The target is the bacterial ribosome assembly RNA-binding protein YhbY.

Target sequence (residues cited without a prefix): MDLTGKQRRVLRARAQRLKPLVIVGEAGVGDGVLEEIRRCLAHHQLIKVRVNAADRAQREALIERIRTATDAELIARVGHVATLFRANPKRPPIPLG

Starting antibody Fv (heavy chain H: and light chain L:, each numbered sequentially): VH: QVQLKQSGPGLVQPSQSLSITCTVSGFSLTDYLVHWVRQSPGKGLEWLGLIYNDQFIQYSPAFISRLSISEDNSKSQVFFKMNSLQADDTAIYFCAREDRFSGIDGMDYWGQGTSVTVSS VL: DIVMTQSQKFMSTTVGDRVSITCKASQNVIHFLAWYQQKPGQSPKLLIYSASSRFTGVPDRFTGSGSGTDFTLTISNMQSEDLADYFCQQDIYGEIITFGGGTKLEIK

In silico complex, binder last:
Amino acid sequence: MDLTGKQRRVLRARAQRLKPLVIVGEAGVGDGVLEEIRRCLAHHQLIKVRVNAADRAQREALIERIRTATDAELIARVGHVATLFRANPKRPPIPLG
Amino acid sequence: QVQLKQSGPGLVQPSQSLSITCTVSGFSLTDYLVHWVRQSPGKGLEWLGLIYNDQFIQYSPAFISRLSISEDNSKSQVFFKMNSLQADDTAIYFCAREDRFSGIDGMDYWGQGTSVTVSS
Amino acid sequence: DIVMTQSQKFMSTTVGDRVSITCKASQNVIHFLAWYQQKPGQSPKLLIYSASSRFTGVPDRFTGSGSGTDFTLTISNMQSEDLADYFCQQDIYGEIITFGGGTKLEIK
Repeated sequence: MDLTGKQRRVLRARAQRLKPLVIVGEAGVGDGVLEEIRRCLAHHQLIKVRVNAADRAQREALIERIRTATDAELIARVGHVATLFRANPKRPPIPLG
Repeated sequence: QVQLKQSGPGLVQPSQSLSITCTVSGFSLTDYLVHWVRQSPGKGLEWLGLIYNDQFIQYSPAFISRLSISEDNSKSQVFFKMNSLQADDTAIYFCAREDRFSGIDGMDYWGQGTSVTVSS
Repeated sequence: DIVMTQSQKFMSTTVGDRVSITCKASQNVIHFLAWYQQKPGQSPKLLIYSASSRFTGVPDRFTGSGSGTDFTLTISNMQSEDLADYFCQQDIYGEIITFGGGTKLEIK
């Protein structure tokens, strides 16, 4: 999916009130955690994931692995929280502006 | 405050149609899903369908052949129509909203209910 | 369809008790589980969403727990206004919404 800069700003604004639905620990991302994230994306389309890692380099690597494994757009990362988006035509659409 | 007010008939003849209007206030239909749920002593709570912004509608497979949901956002109204009612359709029918964007996965405000009796 | 089973249809209790109401899903619903309270003649009211999150205005004595297939609503320090029917509800993507059959709390 290919989002414009305006669409990304709309998604960031809509995500402001969201709480993280999934917490990823220092043990990393196994298949179970990735499947949970995929189900949350399918259900909500726009989610926050909290990534607890030993340092910034590990956190960035985990976020990138999550992004690629779930085929999601990374909308924002603020501290330990990544905001992910993946449209689902079988769920009510998130307005993109 | 947030309110969903329901109107419609209380007594329906067999094989007739049921029409209920859910008029909302205190929120915009463009930001919320509206669900329809009924409750009967024999079957408990049953989800019937939902509508979002007149562009997305889902029906329960059990009711899809005889159920129509629509809305008029300019009047803040959601319309429920079910055809071919039978005795086991006797129930209290509710409209209920769900916040589209908050992450609250639940029907947070409900209408007062419309008690529908199907009798000869 | 996912069947939501509340095996206890009635529970006897007294004010001050701790009460646990169970709900079992026939398939994994992860955390997409809500609890509702319904008093006679009234509409259901949302108590818990996402298995364990309290809805606005819900007292701290209501606690949701569990994930996957086994869920519990616990009421600590039971109050007289908590006498009601309680229903669980799942909404996992890919399935239609279904409710449990309900659990009615009664006075001993």

All structures and binding effects here are computed predictions, not bench measurements.

## Mutant 1: H:Y52W

Problem: H:Y52, in CDR-H2, packs against the target's P92 and P93. Is predicted binding diminished by replacing Y with W at this position?

Solution: Yes, it is diminished, and the complex has no reliable pose. The larger indole may fit poorly against these rigid prolines. We keep the starting design.

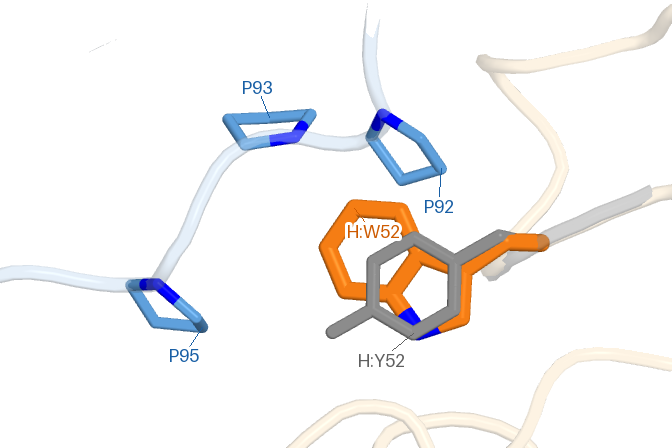
H:Y52W near P92, P93 and P95, with the old side chain gray, the new one orange and target residues blue. Throughout, dashed lines are the polar contacts of just the one model drawn; the text follows the consensus of the predictions, so the two can differ.

## Mutant 2: H:D31E

Problem: H:D31, in CDR-H1, makes no steady target contact. Does D to E at position H:31 disrupt the modelled association?

Solution: Yes, severely, and the binding geometry becomes uncertain. The contacts don't explain why one extra methylene costs so much.

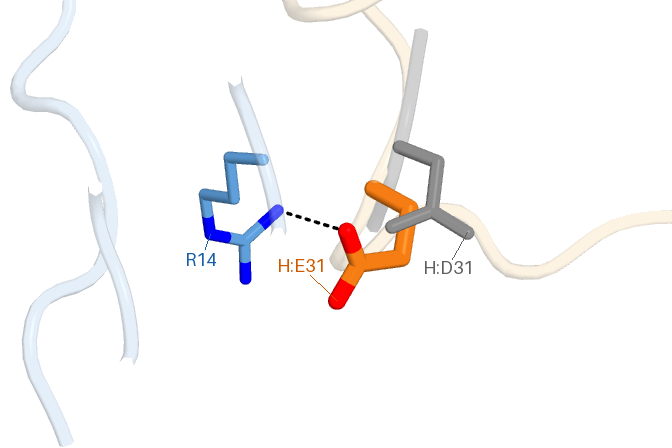
H:D31E near target R14.

## Mutant 3: H:R100M and L:F32L

Problem: In CDR-H3, H:R100 touches P92 and hydrogen-bonds to its backbone. In CDR-L1, L:F32 rests against helix residues C40, H43 and H44. Will R to M at H:100 plus F to L at L:32 let the binder engage more strongly?

Solution: No, much less strongly in the prediction, with no dependable pose. Methionine cannot make arginine's hydrogen bond and leucine lacks a flat ring, so either replacement could be responsible.

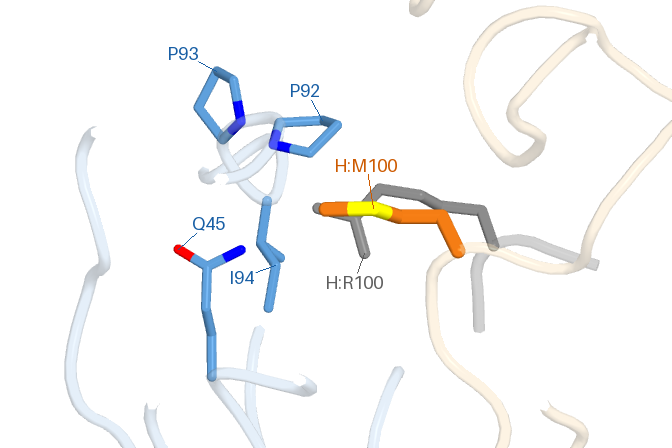
H:R100M with target Q45, P92, P93 and I94.

## Mutant 4: H:F101R and H:G103I

Problem: In CDR-H3, H:F101 lies against R14, I94 and P95, while H:G103 grazes L18. Are F to R at H:101 and G to I at H:103 likely to hurt the interaction?

Solution: Yes, they likely hurt it badly, and the model cannot place the binder with confidence. Arginine may be repelled by R14, or isoleucine may strain a loop that needs glycine's flexibility.

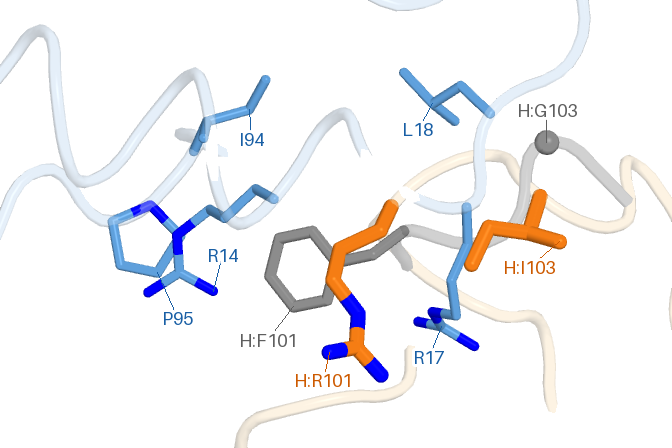
H:F101R and H:G103I laid onto the earlier pose, near R14, L18, I94 and P95.

## Mutant 5: L:G94L

Problem: L:G94, in CDR-L3, has no consistent contact with the target. Is predicted binding diminished with G to L at this position?

Solution: No, it is about the same. Leucine reaches R91 and P92, but H:R100 leaves P92 to hydrogen-bond with H43, and H:F101 trades R14 for P92 and P93. Gains and losses appear to cancel, so the starting design stays.

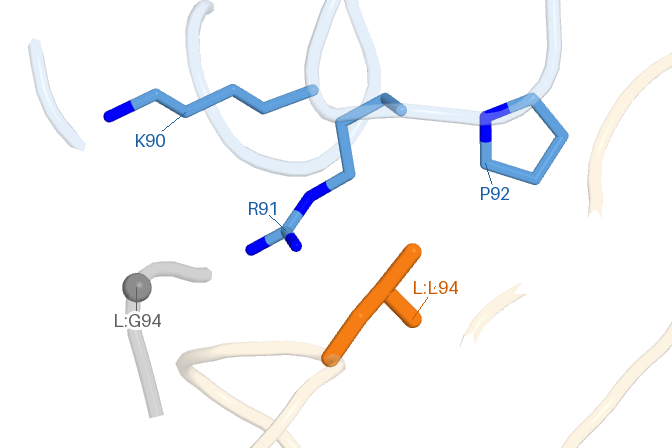
L:G94L near K90, R91 and P92, with the old binder laid onto the new pose.

## Mutant 6: H:R100Y

Problem: H:R100 meets the target at P92, through packing and a backbone hydrogen bond. Does R to Y at position H:100 disrupt the modelled association?

Solution: No, association is greatly promoted. Tyrosine packs against H43, H44 and P92, and hydrogen-bonds to Q45 and the backbone of H43 and H44. H:F101 again shifts from R14 to P92 and P93, and L:H31 picks up L21.

A rigid ring with a polar tip seems well suited to bridging the helix end and the proline-rich loop. Removing a positive charge near basic residues may also help. This becomes the best design so far and the base for further replacements.

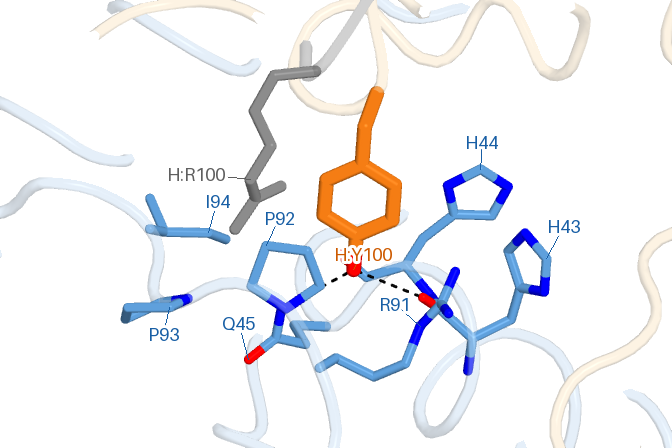
H:R100Y among target H43, H44, Q45 and P92.

## Mutant 7: L:I30L and L:S53N

Problem: L:I30, in CDR-L1, leans on the helix at E36 and R39, while L:S53, in CDR-L2, just brushes K19. Will I to L at L:30 and S to N at L:53 strengthen engagement?

Solution: No, the binder is predicted to engage about as strongly. Both new residues repeat the old contacts, as might be expected of such conservative replacements, though H:F56 loses P93. Neither is kept.

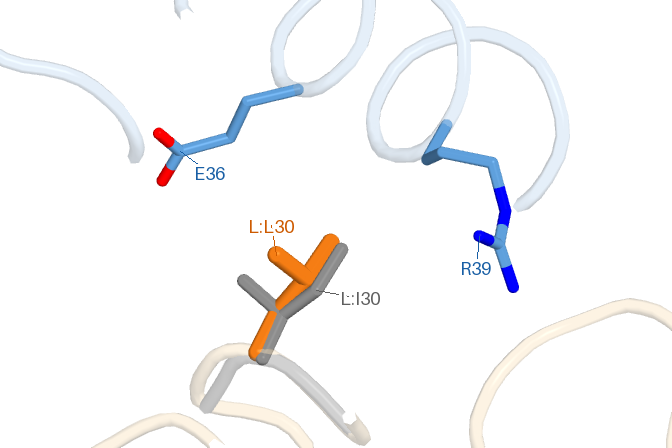
L:I30L beside target E36 and R39.

## Mutant 8: L:F32I and L:Y93W

Problem: L:F32 covers C40, H43 and H44. L:Y93, in CDR-L3, touches A42, H43, K90 and R91, and hydrogen-bonds to N88 and, through backbone, to H43. Are F to I at L:32 and Y to W at L:93 likely to hurt the interaction?

Solution: Yes, they likely hurt it a great deal. Isoleucine misses C40, and tryptophan keeps the packing but neither hydrogen bond. L:D91 gains packing with H43. Poorer coverage of the helix is a plausible cause, though the two replacements cannot be separated.

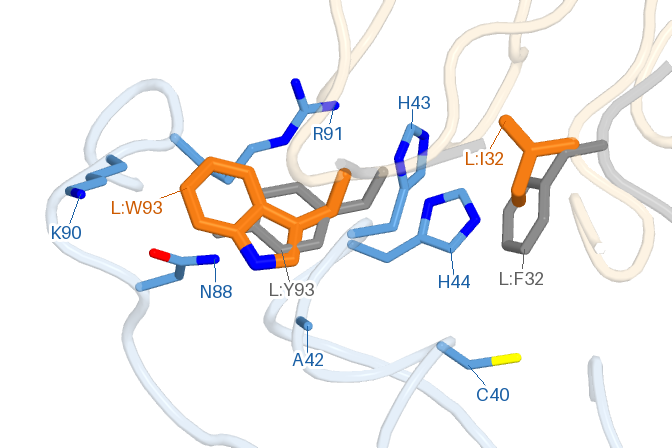
L:Y93W and L:F32I near target C40, H43, H44, N88 and R91.

## Mutant 9: H:Y52T and H:Y100L

Problem: H:Y52 sits on P92 and P93, and H:Y100 links H43, H44 and Q45 to P92. Is predicted binding diminished with Y to T at H:52 and Y to L at H:100?

Solution: Yes, sharply, and no trustworthy pose emerges. Two rings leave P92 at once, and leucine has no hydroxyl for hydrogen bonding. Either loss might be enough.

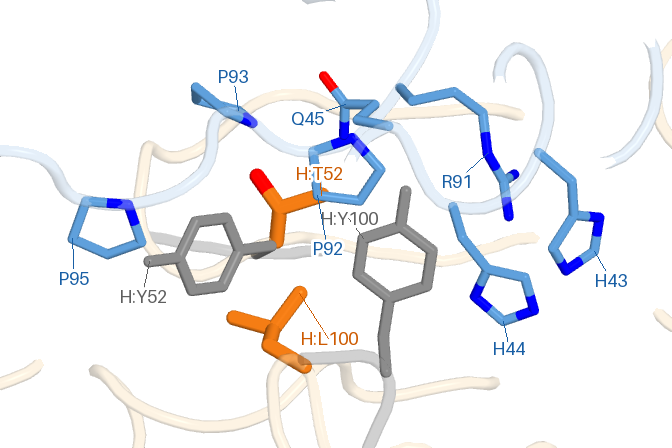
H:Y100L and H:Y52T laid onto the earlier pose, near H43, H44, Q45, P92 and P93.

## Mutant 10: L:I30L and L:H31I

Problem: L:I30 contacts E36 and R39, and its neighbor L:H31 contacts L21. Do I to L at L:30 and H to I at L:31 disrupt the modelled association?

Solution: No, it is essentially unaffected. Leucine keeps both contacts, while isoleucine only skims L21. H:D105 gains packing with H44, and H:Y100 loses its hydrogen bond to that residue's backbone. The L21 contact seems to matter little, and neither replacement is kept.

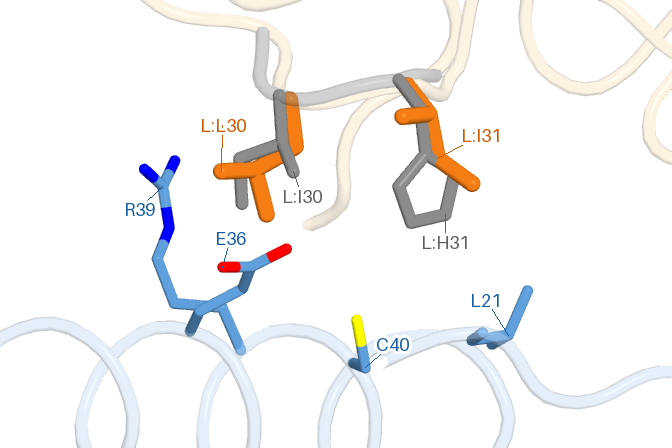
L:I30L and L:H31I near target L21, E36 and R39.

## Mutant 11: H:D31E

Problem: H:D31 still has no steady partner, but the binder now carries H:Y100. Will D to E at position H:31 let it engage more strongly?

Solution: No, about as strongly in the prediction, so aspartate stays. The longer glutamate forms a salt bridge with R14, perhaps too exposed to water to add much. The same replacement was very costly in mutant 2, which suggests that H:Y100 makes the interface more tolerant.

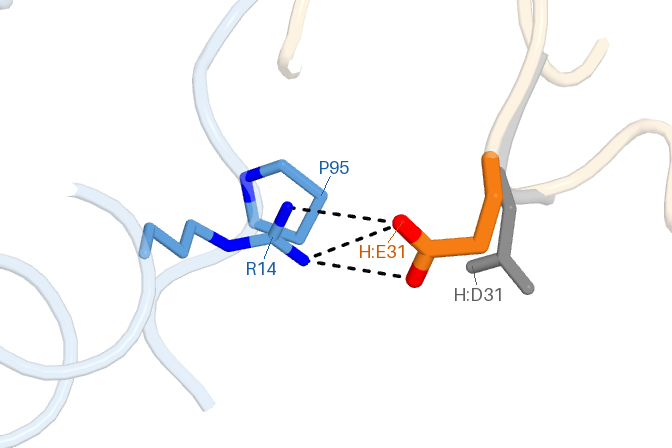
H:D31E with target R14 and P95.

## Mutant 12: H:Y100M

Problem: H:Y100 packs against H43, H44 and P92, with hydrogen bonds to H43, H44 and Q45. Is Y to M at position H:100 likely to hurt the interaction?

Solution: Yes, it likely hurts it severely, leaving the pose unresolved. This time the replacement stands alone, so the loss belongs to this position. Flexible, nonpolar methionine apparently cannot substitute for a ring and hydroxyl.

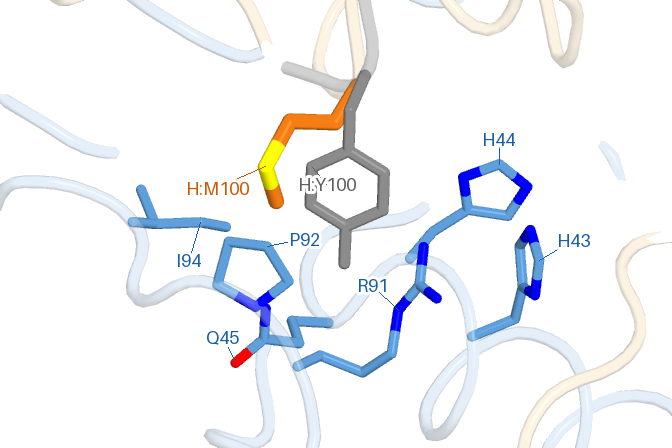
H:Y100M near target H43, H44, Q45 and P92.

## Mutant 13: H:D31E and L:G94L

Problem: Neither H:D31 nor L:G94 steadily touches the target. Is predicted binding diminished with D to E at H:31 and G to L at L:94?

Solution: No, it is roughly unchanged. Glutamate pairs with R14 and leucine meets R91. However, L:Y93 gains R39 while losing A42 and its backbone bond to H43, and H:Y100 loses its bond to H44. The new contacts seem only to offset the old, and neither replacement is adopted.

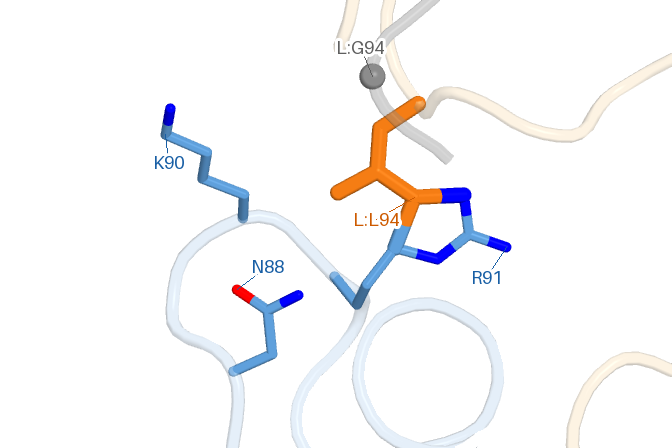
L:G94L near N88, K90 and R91, with the old binder laid onto the new pose.

## Mutant 14: L:I30L

Problem: L:I30 rests against E36 and R39. Does I to L at position L:30, on its own, disrupt the modelled association?

Solution: No, association is about the same, as are the contacts. The site probably asks only for a medium-sized nonpolar group against the stems of these charged side chains. Isoleucine stays.

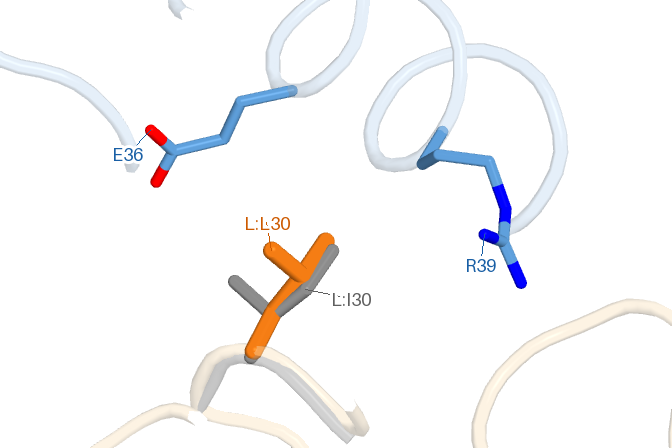
L:I30L against target E36 and R39.

## Mutant 15: L:D91S and L:Y93D

Problem: In CDR-L3, L:D91 makes a backbone hydrogen bond to H43, and L:Y93 spans A42, H43, N88, K90 and R91. Will D to S at L:91 and Y to D at L:93 strengthen engagement?

Solution: Yes, the binder is predicted to engage more strongly. Serine keeps the backbone bond, and aspartate gives up tyrosine's contacts for a salt bridge with R39. L:I92 adds a backbone bond to H43, and H:D105 packs against H44.

Moving the loop's negative charge to where it meets R39 may explain the gain, though neither replacement is tested alone. Both are carried forward in the new best design so far.

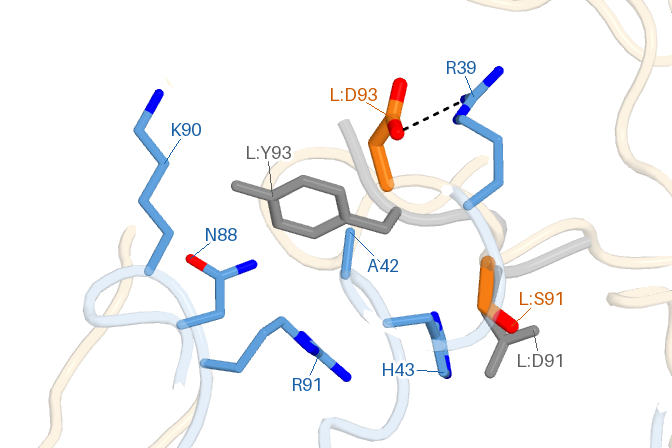
L:Y93D and L:D91S near target R39, H43, N88 and R91.

## Mutant 16: H:F56A and L:S91L

Problem: H:F56, in CDR-H2, lies along K90, R91, P92 and P93, and L:S91 bonds through backbone to H43. Are F to A at H:56 and S to L at L:91 likely to hurt the interaction?

Solution: Yes, they likely hurt it badly. Alanine reaches only P92. Leucine keeps the backbone bond, but L:D93 abandons R39 for A42 and H43, and the contacts just gained by L:I92 and H:D105 vanish. The missing ring, crowding in CDR-L3, or both could be to blame.

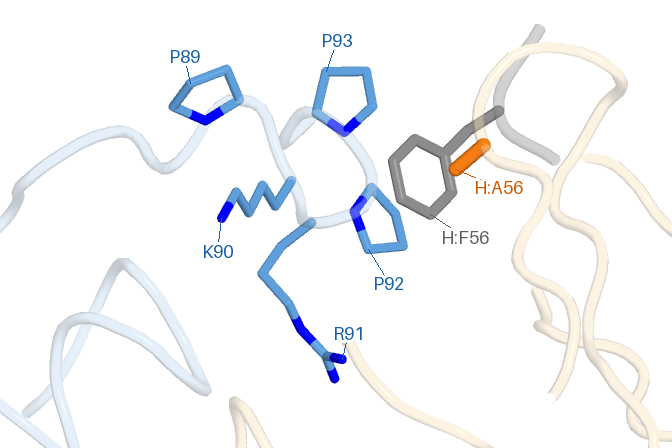
H:F56A beside the target loop from P89 to P93.

## Mutant 17: H:F101L and L:S91R

Problem: H:F101 now covers P92, P93, I94 and P95, while L:S91 bonds to H43. Is predicted binding diminished with F to L at H:101 and S to R at L:91?

Solution: Yes, greatly. Leucine holds only I94 and P95. Arginine keeps the backbone bond and packs against H43, but brings its positive charge close to the target's R91. H:Y100 loses H43 while gaining a bond to the backbone of P92, and H:Q58 loses its bond to the backbone of K90. Reduced packing and charge repulsion may both contribute.

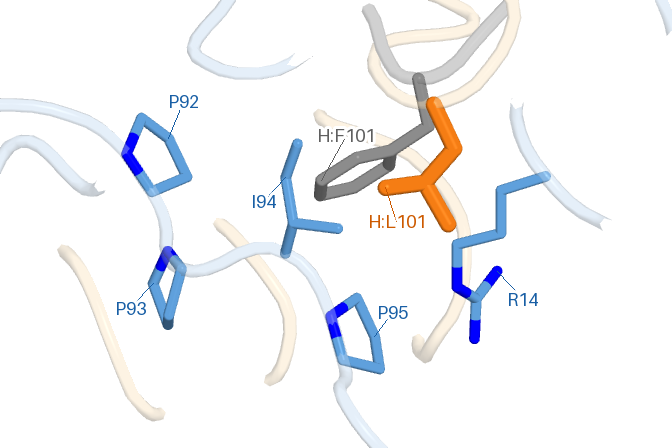
H:F101L near target R14 and P92 to P95.

## The resulting design

The best design overall is mutant 15, which carries H:R100Y, L:D91S and L:Y93D. It is predicted to bind far better than the start, with a confidently modelled interface.

Final sequence: VH: QVQLKQSGPGLVQPSQSLSITCTVSGFSLTDYLVHWVRQSPGKGLEWLGLIYNDQFIQYSPAFISRLSISEDNSKSQVFFKMNSLQADDTAIYFCAREDYFSGIDGMDYWGQGTSVTVSS VL: DIVMTQSQKFMSTTVGDRVSITCKASQNVIHFLAWYQQKPGQSPKLLIYSASSRFTGVPDRFTGSGSGTDFTLTISNMQSEDLADYFCQQSIDGEIITFGGGTKLEIK

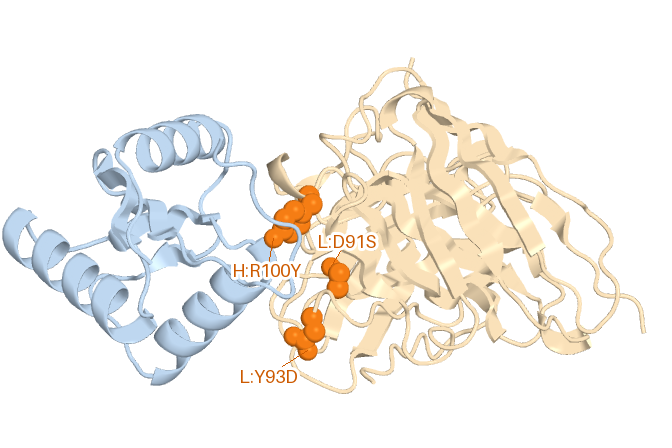
The whole final complex, with the target pale blue, the binder pale orange and changed side chains as orange spheres.

## What YhbY wants from a binder

The predictions favor gripping two patches at once: the helix end from R39 to H44, and the loop from K90 to P95. The clearest preference is tyrosine at H:100, which bridges them with both packing and hydrogen bonds.

They also favor keeping H:Y52, H:F56 and H:F101 against the proline-rich loop, and L:F32 against the helix. Every mutant that replaces one of these rings fares worse, although only H:Y52W is tested alone. In CDR-L3, the favored pairing is a small serine at L:91 with aspartate at L:93 facing R39.

Avoid methionine or leucine at H:100 and tryptophan at H:52. Be wary of bulk at L:91 and of positive charge near R14 or R91, though that evidence comes from paired replacements. Extra contacts from H:31 or L:94, and modest changes at L:30, L:31 or L:53, bring no predicted gain.